The target is a DUF1611 domain-containing protein from Candidatus Woesearchaeota archaeon.

Target sequence: MHPCAPPLFKKKIEEIYLNFLRIFLGMIEHYSFGEFIVDGKRFESNIVLLGKTVKPARYLPGHDLTLEDIKPLVDFEPEVIIIGTGAYGVMKVKDEIKRYVEERGIKLIIAETKKACDKYNELLRKGVKVAAFLHNTC

Starting nanobody, numbered sequentially along the chain: QVKLEESGGGLVQAGGSLRLSCAASGSTSSILAIGWFRQAPGKEREFVADILDSGRYTYYADSVKGRFTIYRDNYKNTVYLQMNSLKPEDTAVYYCNAEGYPTLNEYWGQGTQVTVSS

Computed backbone of the complex, before any changes:
Amino acid sequence: MHPCAPPLFKKKIEEIYLNFLRIFLGMIEHYSFGEFIVDGKRFESNIVLLGKTVKPARYLPGHDLTLEDIKPLVDFEPEVIIIGTGAYGVMKVKDEIKRYVEERGIKLIIAETKKACDKYNELLRKGVKVAAFLHNTC
Amino acid sequence: QVKLEESGGGLVQAGGSLRLSCAASGSTSSILAIGWFRQAPGKEREFVADILDSGRYTYYADSVKGRFTIYRDNYKNTVYLQMNSLKPEDTAVYYCNAEGYPTLNEYWGQGTQVTVSS
């Protein structure tokens, strides 16, 4: 323990940790009901992931995903799209969305958000071009 | 439904080679990945290798990297595991596993025994 260490030494240690974390950019570090942590940032909203990029996503008052919600994922041209349906799987994915994705040759995965997070991290680690819409709550 | 049939197991001396085959049949158009797990007596089942349906992405357990190669013949819906430089520690029942989409359901073969003698 070096409580009296000069600021420069502390900054170098933090820089080493930050460089280590860059290996895991885009990885979902934590999910529980109402909370994601991605790239060290906390999200209380739904999130969209486009490879290693994360953005907050629209609140879904009726638990209904729309084509407008999925369009940024499709435009990213991933090999795989993952939809997380919430902690309890309440979000519905209508056939219209399934067809829209599949007609473009994109593989669609639909799972409860905890399982969706795990699969997203797995595919990202393998170098698959992957995108996700993850419902945070129900 | 997807059915998986393994073949190619057997007895081999240390340093030898075997090729395992996993033939997938049934509703195979919805398979995301096919791979291999193994289970030695008294141990938990462990991941060995897998290959995504596109054939472009392979992944290996550290214990088999450089010795085992997974590949597929899309024409036959068959995935192969070429096992080279076999060690007694590789002795196990090898199980083929497939993971489907969209719901990530899993299918398992019945297993094939690989025994590597000293």

All structures and outcomes here are computed rather than measured, so read every effect on binding as a prediction.

What happens when the binder takes Y57L in CDR2 and P102N in CDR3? The mutant scores far below the starting design, which remains the reference. Binder Y57 hydrogen-bonds to target E79 and lies against target G127 and V128, while binder P102 rests on target I110 and shares a backbone hydrogen bond with it. The mutant cannot be placed reliably on the target. Losing both rings may cost packing, but the edits cannot be judged separately.

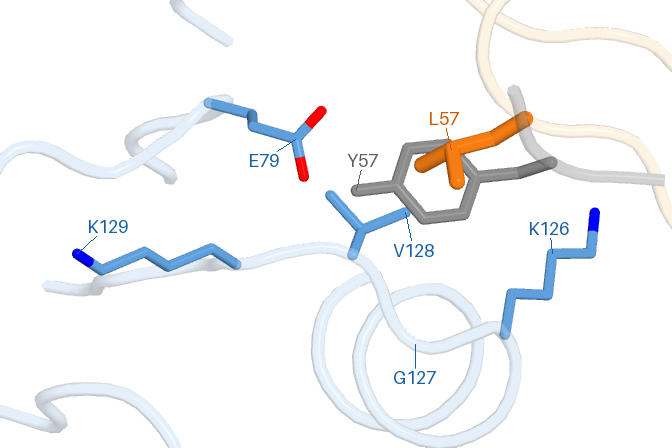
Binder edit Y57L, with the old side chain in gray, the new one in orange, and target E79, G127, V128 and their neighbors in blue. Here and below, any dashes link polar atoms that lie close in one sampled model; only those that persist from model to model count as bonds in the text.

How does L32Y in the binder's CDR1 fare? Predicted affinity falls sharply. The leucine only grazes target K107 and I109, and with tyrosine no dependable binding position emerges. The larger ring may not fit here.

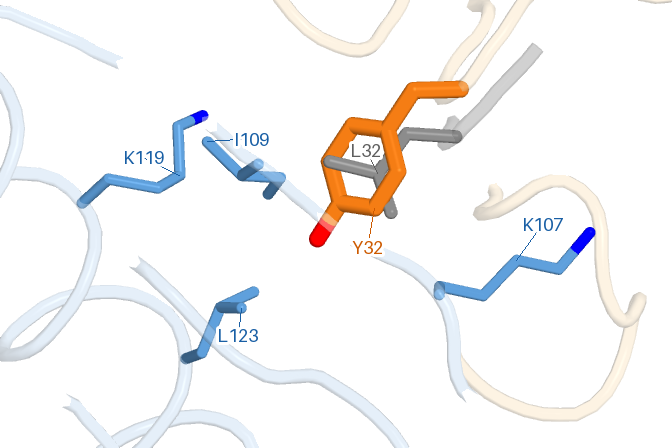
Binder edit L32Y with target K107, I109, K119 and L123.

What does Y101R do in the binder's CDR3? It is computed to be unfavorable. Arginine lies against target K107 as tyrosine did, and binder L32 and L52 gain packing on target I109 and V128, respectively. A positive charge beside a lysine plausibly outweighs those gains.

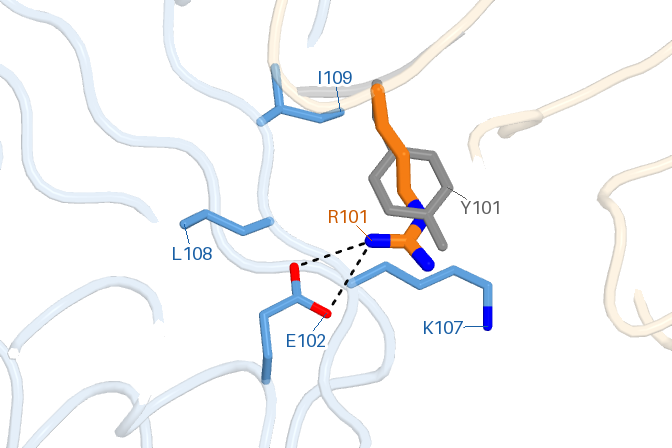
Binder edit Y101R with target E102, K107, L108 and I109.

What about the binder edit L32I? It scores far below the reference. Isoleucine settles against target I109, which leucine only brushes, so the contacts do not explain the loss. Together with L32Y, this suggests a position sensitive to side-chain shape.

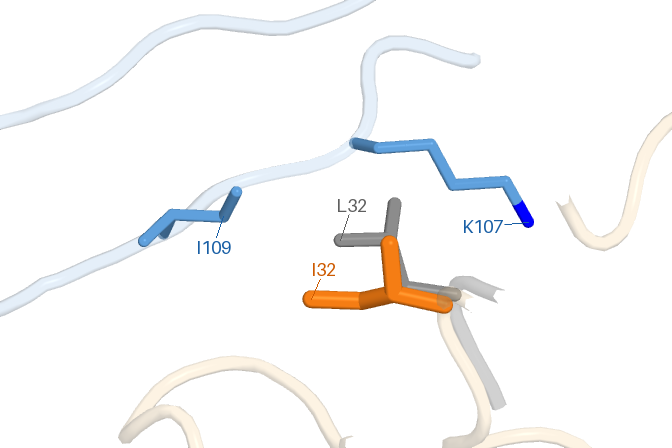
Binder edit L32I beside target K107 and I109.

How does the binder respond to L52V, Y57F and Y59F in CDR2? Predicted affinity drops steeply, and the mutant's placement is uncertain. In the reference, binder L52 skims target L123, K126 and V128, and binder Y59 leans on target K126. Phenylalanine at 57 lacks a hydroxyl to offer target E79, which may matter, though any of the edits could contribute.

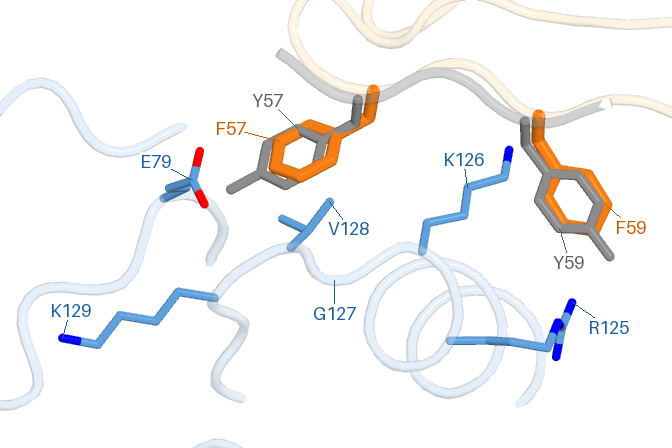
Binder edits Y57F and Y59F with target E79 and R125 through K129.

What follows from L32N, E99V and Y101G in the binder? The set is computed to be strongly unfavorable, with no trustworthy bound arrangement. In CDR3 it removes binder E99's salt bridge to target K119 and the ring that binder Y101 lays on target K107, and it also makes position 32 polar. Any relief of repulsion between binder E99 and target E122 seems insufficient to compensate.

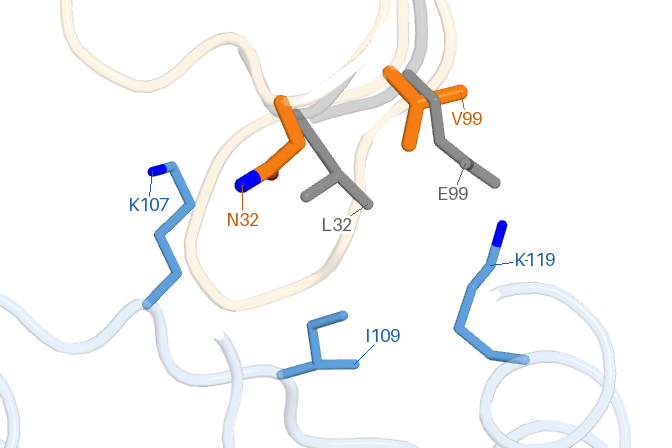
Binder edits E99V and L32N, laid onto the reference pose, with target K107, I109 and K119.

Where do the binder edits A33D in CDR1 and D53S in CDR2 lead? The mutant scores below the reference. Binder A33 has no steady contact, whereas aspartate sits near target E122, a likely source of repulsion. Position 53 only grazes target K107 either way. Binder L52 gains packing on target V128, but binder Y57 loses its hydrogen bond to target E79.

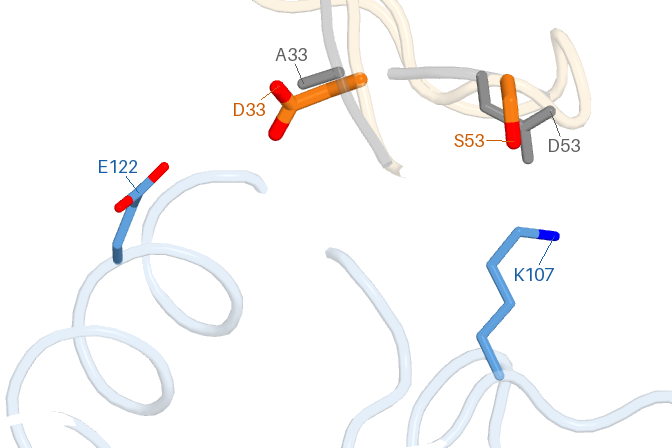
Binder edits D53S and A33D with target K107 and E122.

What if the binder pairs D53S with T103Q in CDR3? Predicted affinity is essentially unchanged, and the reference stays. Binder S53 hydrogen-bonds to target K107, while glutamine, like threonine, hardly reaches target I110 and K115. Binder L52 and Y57 show the same gain and loss as in the previous mutant, which points to A33D as the likelier liability there.

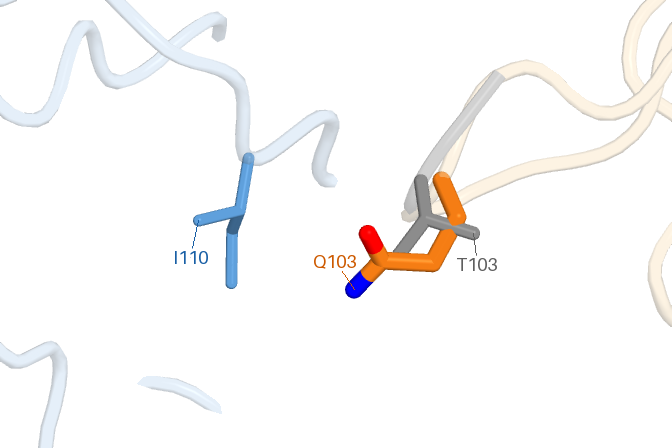
Binder edit T103Q beside target I110.

What comes of D53F, Y101G and L104A in the binder? The mutant scores far below the reference, and its position on the target is unresolved. Binder L104 in CDR3 normally nestles against target I109, K115 and K119. Shortening it and removing the Y101 ring probably strips away packing, although the new bulk at 53, near target K107, could also contribute.

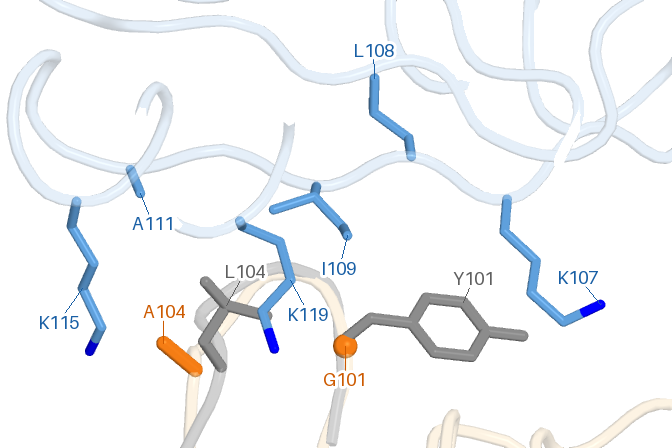
Binder edits L104A and Y101G, laid onto the reference pose, with target K107, I109, K115 and K119.

How do the binder edits L32Y, Y57R and T103G fare together? They are computed to be strongly unfavorable, leaving no reliable model of the complex. Arginine replaces the ring lying on target G127 and V128, and glycine gives up a light touch on target I110 and K115. L32Y alone already causes a large loss, so little can be inferred about the other two.

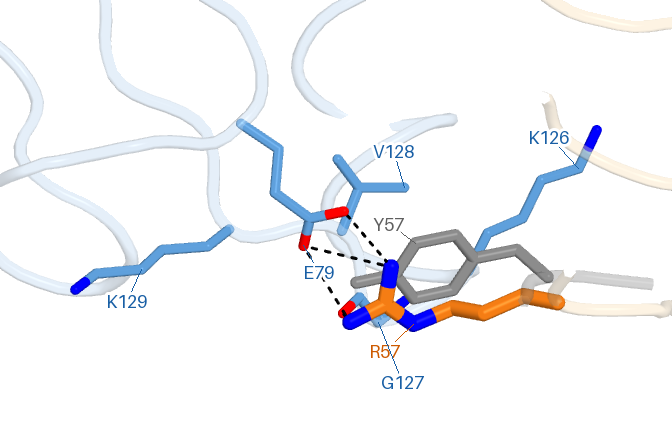
Binder edit Y57R with target E79 and K126 through K129.

How does T103Y alone affect the binder? Predicted affinity rises, and this mutant becomes the reference. Where threonine makes only glancing contact, tyrosine packs against target I110 and hydrogen-bonds to target K98. Its broad ring probably covers the hydrophobic isoleucine in a way that threonine and glutamine do not.

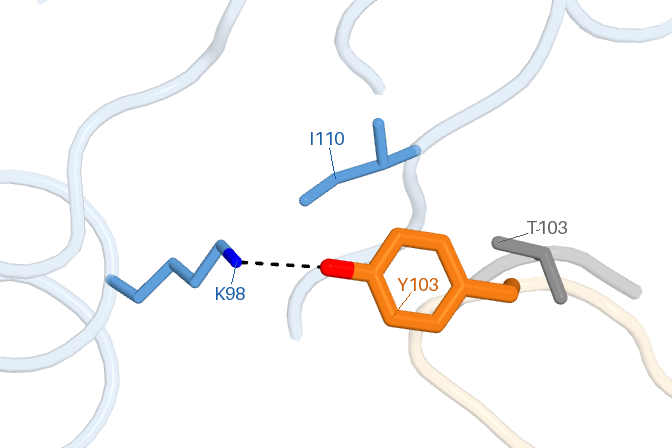
Binder edit T103Y with target K98 and I110.

What do R56K, Y59N and P102K do to the binder? The mutant scores below the reference. In CDR2, lysine at 56 keeps the salt bridge to target E79, but asparagine at 59 scarcely reaches target K126, where tyrosine packed. Binder K102 retains proline's contacts with target I110, adding a salt bridge to target E102 and packing on target L108, while binder Y101 gains contact with target I109. The lost ring at 59 or the lost rigidity of proline may outweigh these additions.

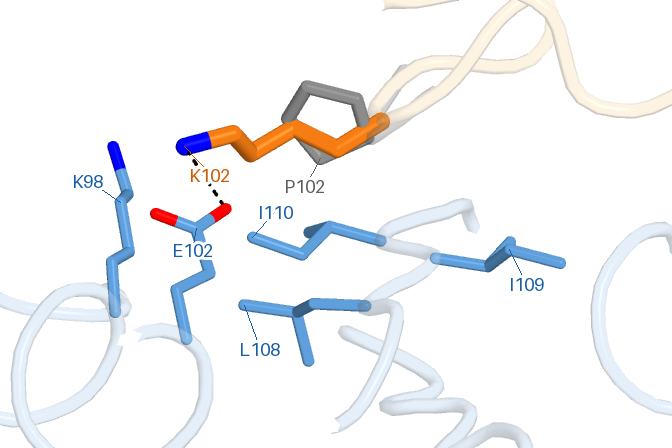
Binder edit P102K with target K98, E102 and L108 through I110.

What if the binder combines A33F, L52I and D53S? The set is computed to be favorable, and all three edits pass into the new reference. Phenylalanine reaches L123 on a target helix, position 52 shifts its packing from target K126 to E79, and position 53 still only brushes target K107. Binder L32 now rests on target K107 and I109, and binder S54 gains a hydrogen bond to target E79 as binder Y57 loses one. The hydrophobic contact at 33 is a plausible contributor, but no mutant isolates it.

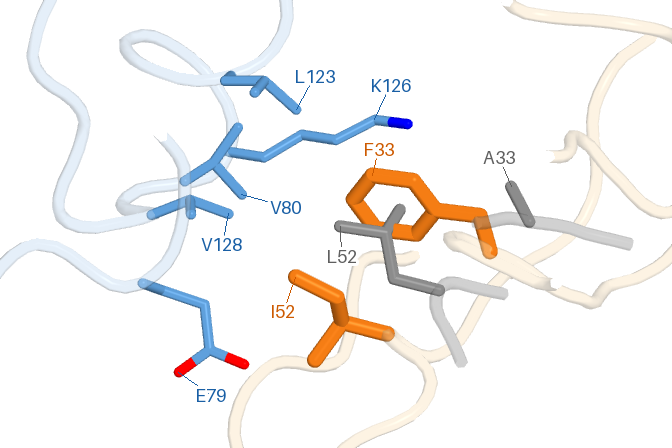
Binder edits L52I and A33F with target E79, V80, L123, K126 and V128.

How does the binder respond to Y57D? Predicted affinity falls steeply. In this reference, tyrosine lies against target E79, G127 and V128 and hydrogen-bonds to the backbone of target K129. Aspartate replaces all of that with a negative charge near E79, and binder I52 and R56 also lose their contacts with that glutamate. Lost packing and repulsion probably act together.

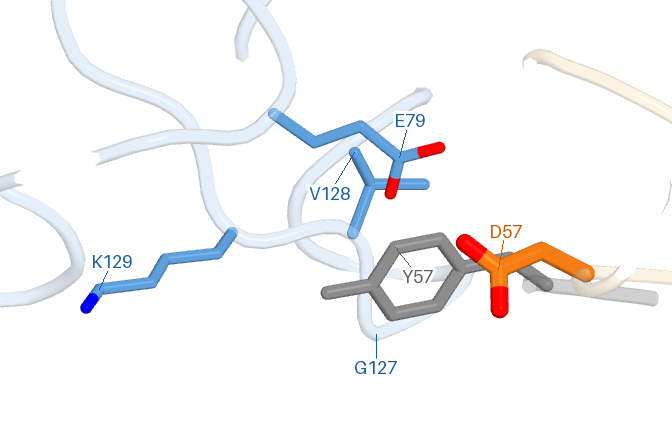
Binder edit Y57D with target E79, G127, V128 and K129.

Where do I52D and Y103T take the binder? The mutant scores below the reference. Aspartate gives up isoleucine's packing on target E79, while threonine loses the hydrogen bond to target K98 and only skims target I110. Binder L32 loses packing on target K107, and binder S54 its bond to target E79. Binder Y57 switches its hydrogen bond from target K129 to E79, and binder F33 gains contact with target K126. Undoing the favorable T103Y probably explains some of the decline, leaving the share of I52D unclear.

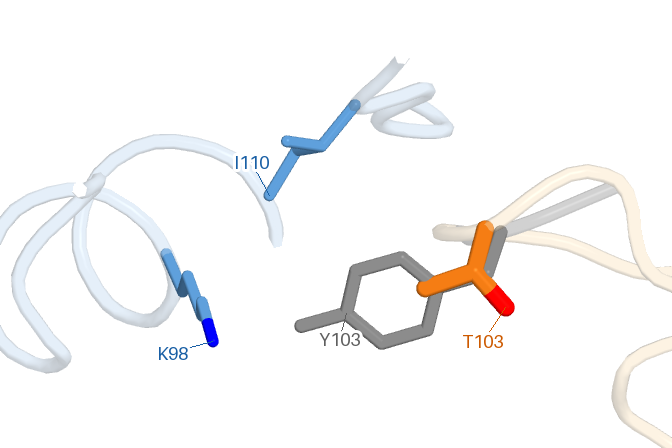
Binder edit Y103T with target K98 and I110.

What happens with S30N in the binder's CDR1 and G100L in its CDR3? The mutant scores above the reference and replaces it. Neither position makes lasting contact with the target before or after, so the contacts do not explain the gain. An effect on loop shape or flexibility is possible.

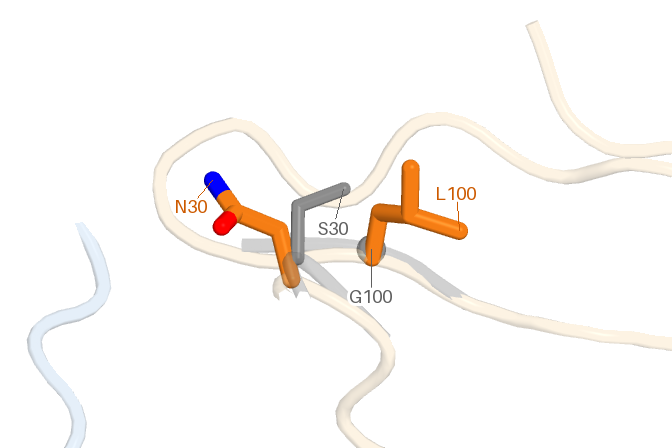
Binder edits S30N and G100L, with no target residue close enough to be drawn.

The best design overall carries S30N, A33F, L52I, D53S, G100L and T103Y. It scores far above the start, and its interface is modeled with confidence.

Final nanobody: QVKLEESGGGLVQAGGSLRLSCAASGSTSNILFIGWFRQAPGKEREFVADIISSGRYTYYADSVKGRFTIYRDNYKNTVYLQMNSLKPEDTAVYYCNAELYPYLNEYWGQGTQVTVSS

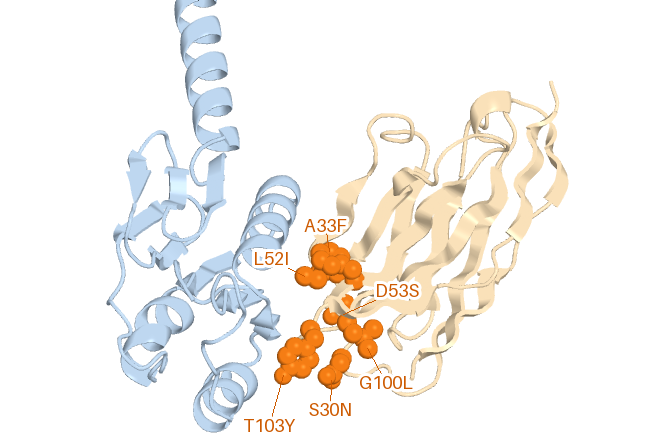
The final complex, with the target in pale blue, the binder in pale orange and the side chains that differ from the start as orange spheres.

Against this target, the predictions favor a CDR3 that lies along the target strand from K107 to I110. The clearest gain is tyrosine at binder position 103, covering target I110. Around it, the best design keeps binder Y101 on target K107, binder P102 with its backbone bond to target I110, binder L104 on target I109, K115 and K119, and binder E99 paired with target K119.

In CDR2, they favor tyrosine at 57 against the target loop from G127 to K129. Binder I52, S54 and R56 offer target E79 packing, a hydrogen bond and a positive charge, while binder D50 and Y59 meet target K126, though none of these is tested alone. In CDR1, leucine at 32 is strongly preferred to isoleucine or tyrosine, and phenylalanine at 33 appears to suit target L123 and K126.

The predictions argue against placing like charges together, as with an acid at binder 57 near target E79, arginine at binder 101 beside target K107, and probably an acid at binder 33 near target E122. They also disfavor combinations that trim away the binder's aromatic and hydrophobic contacts.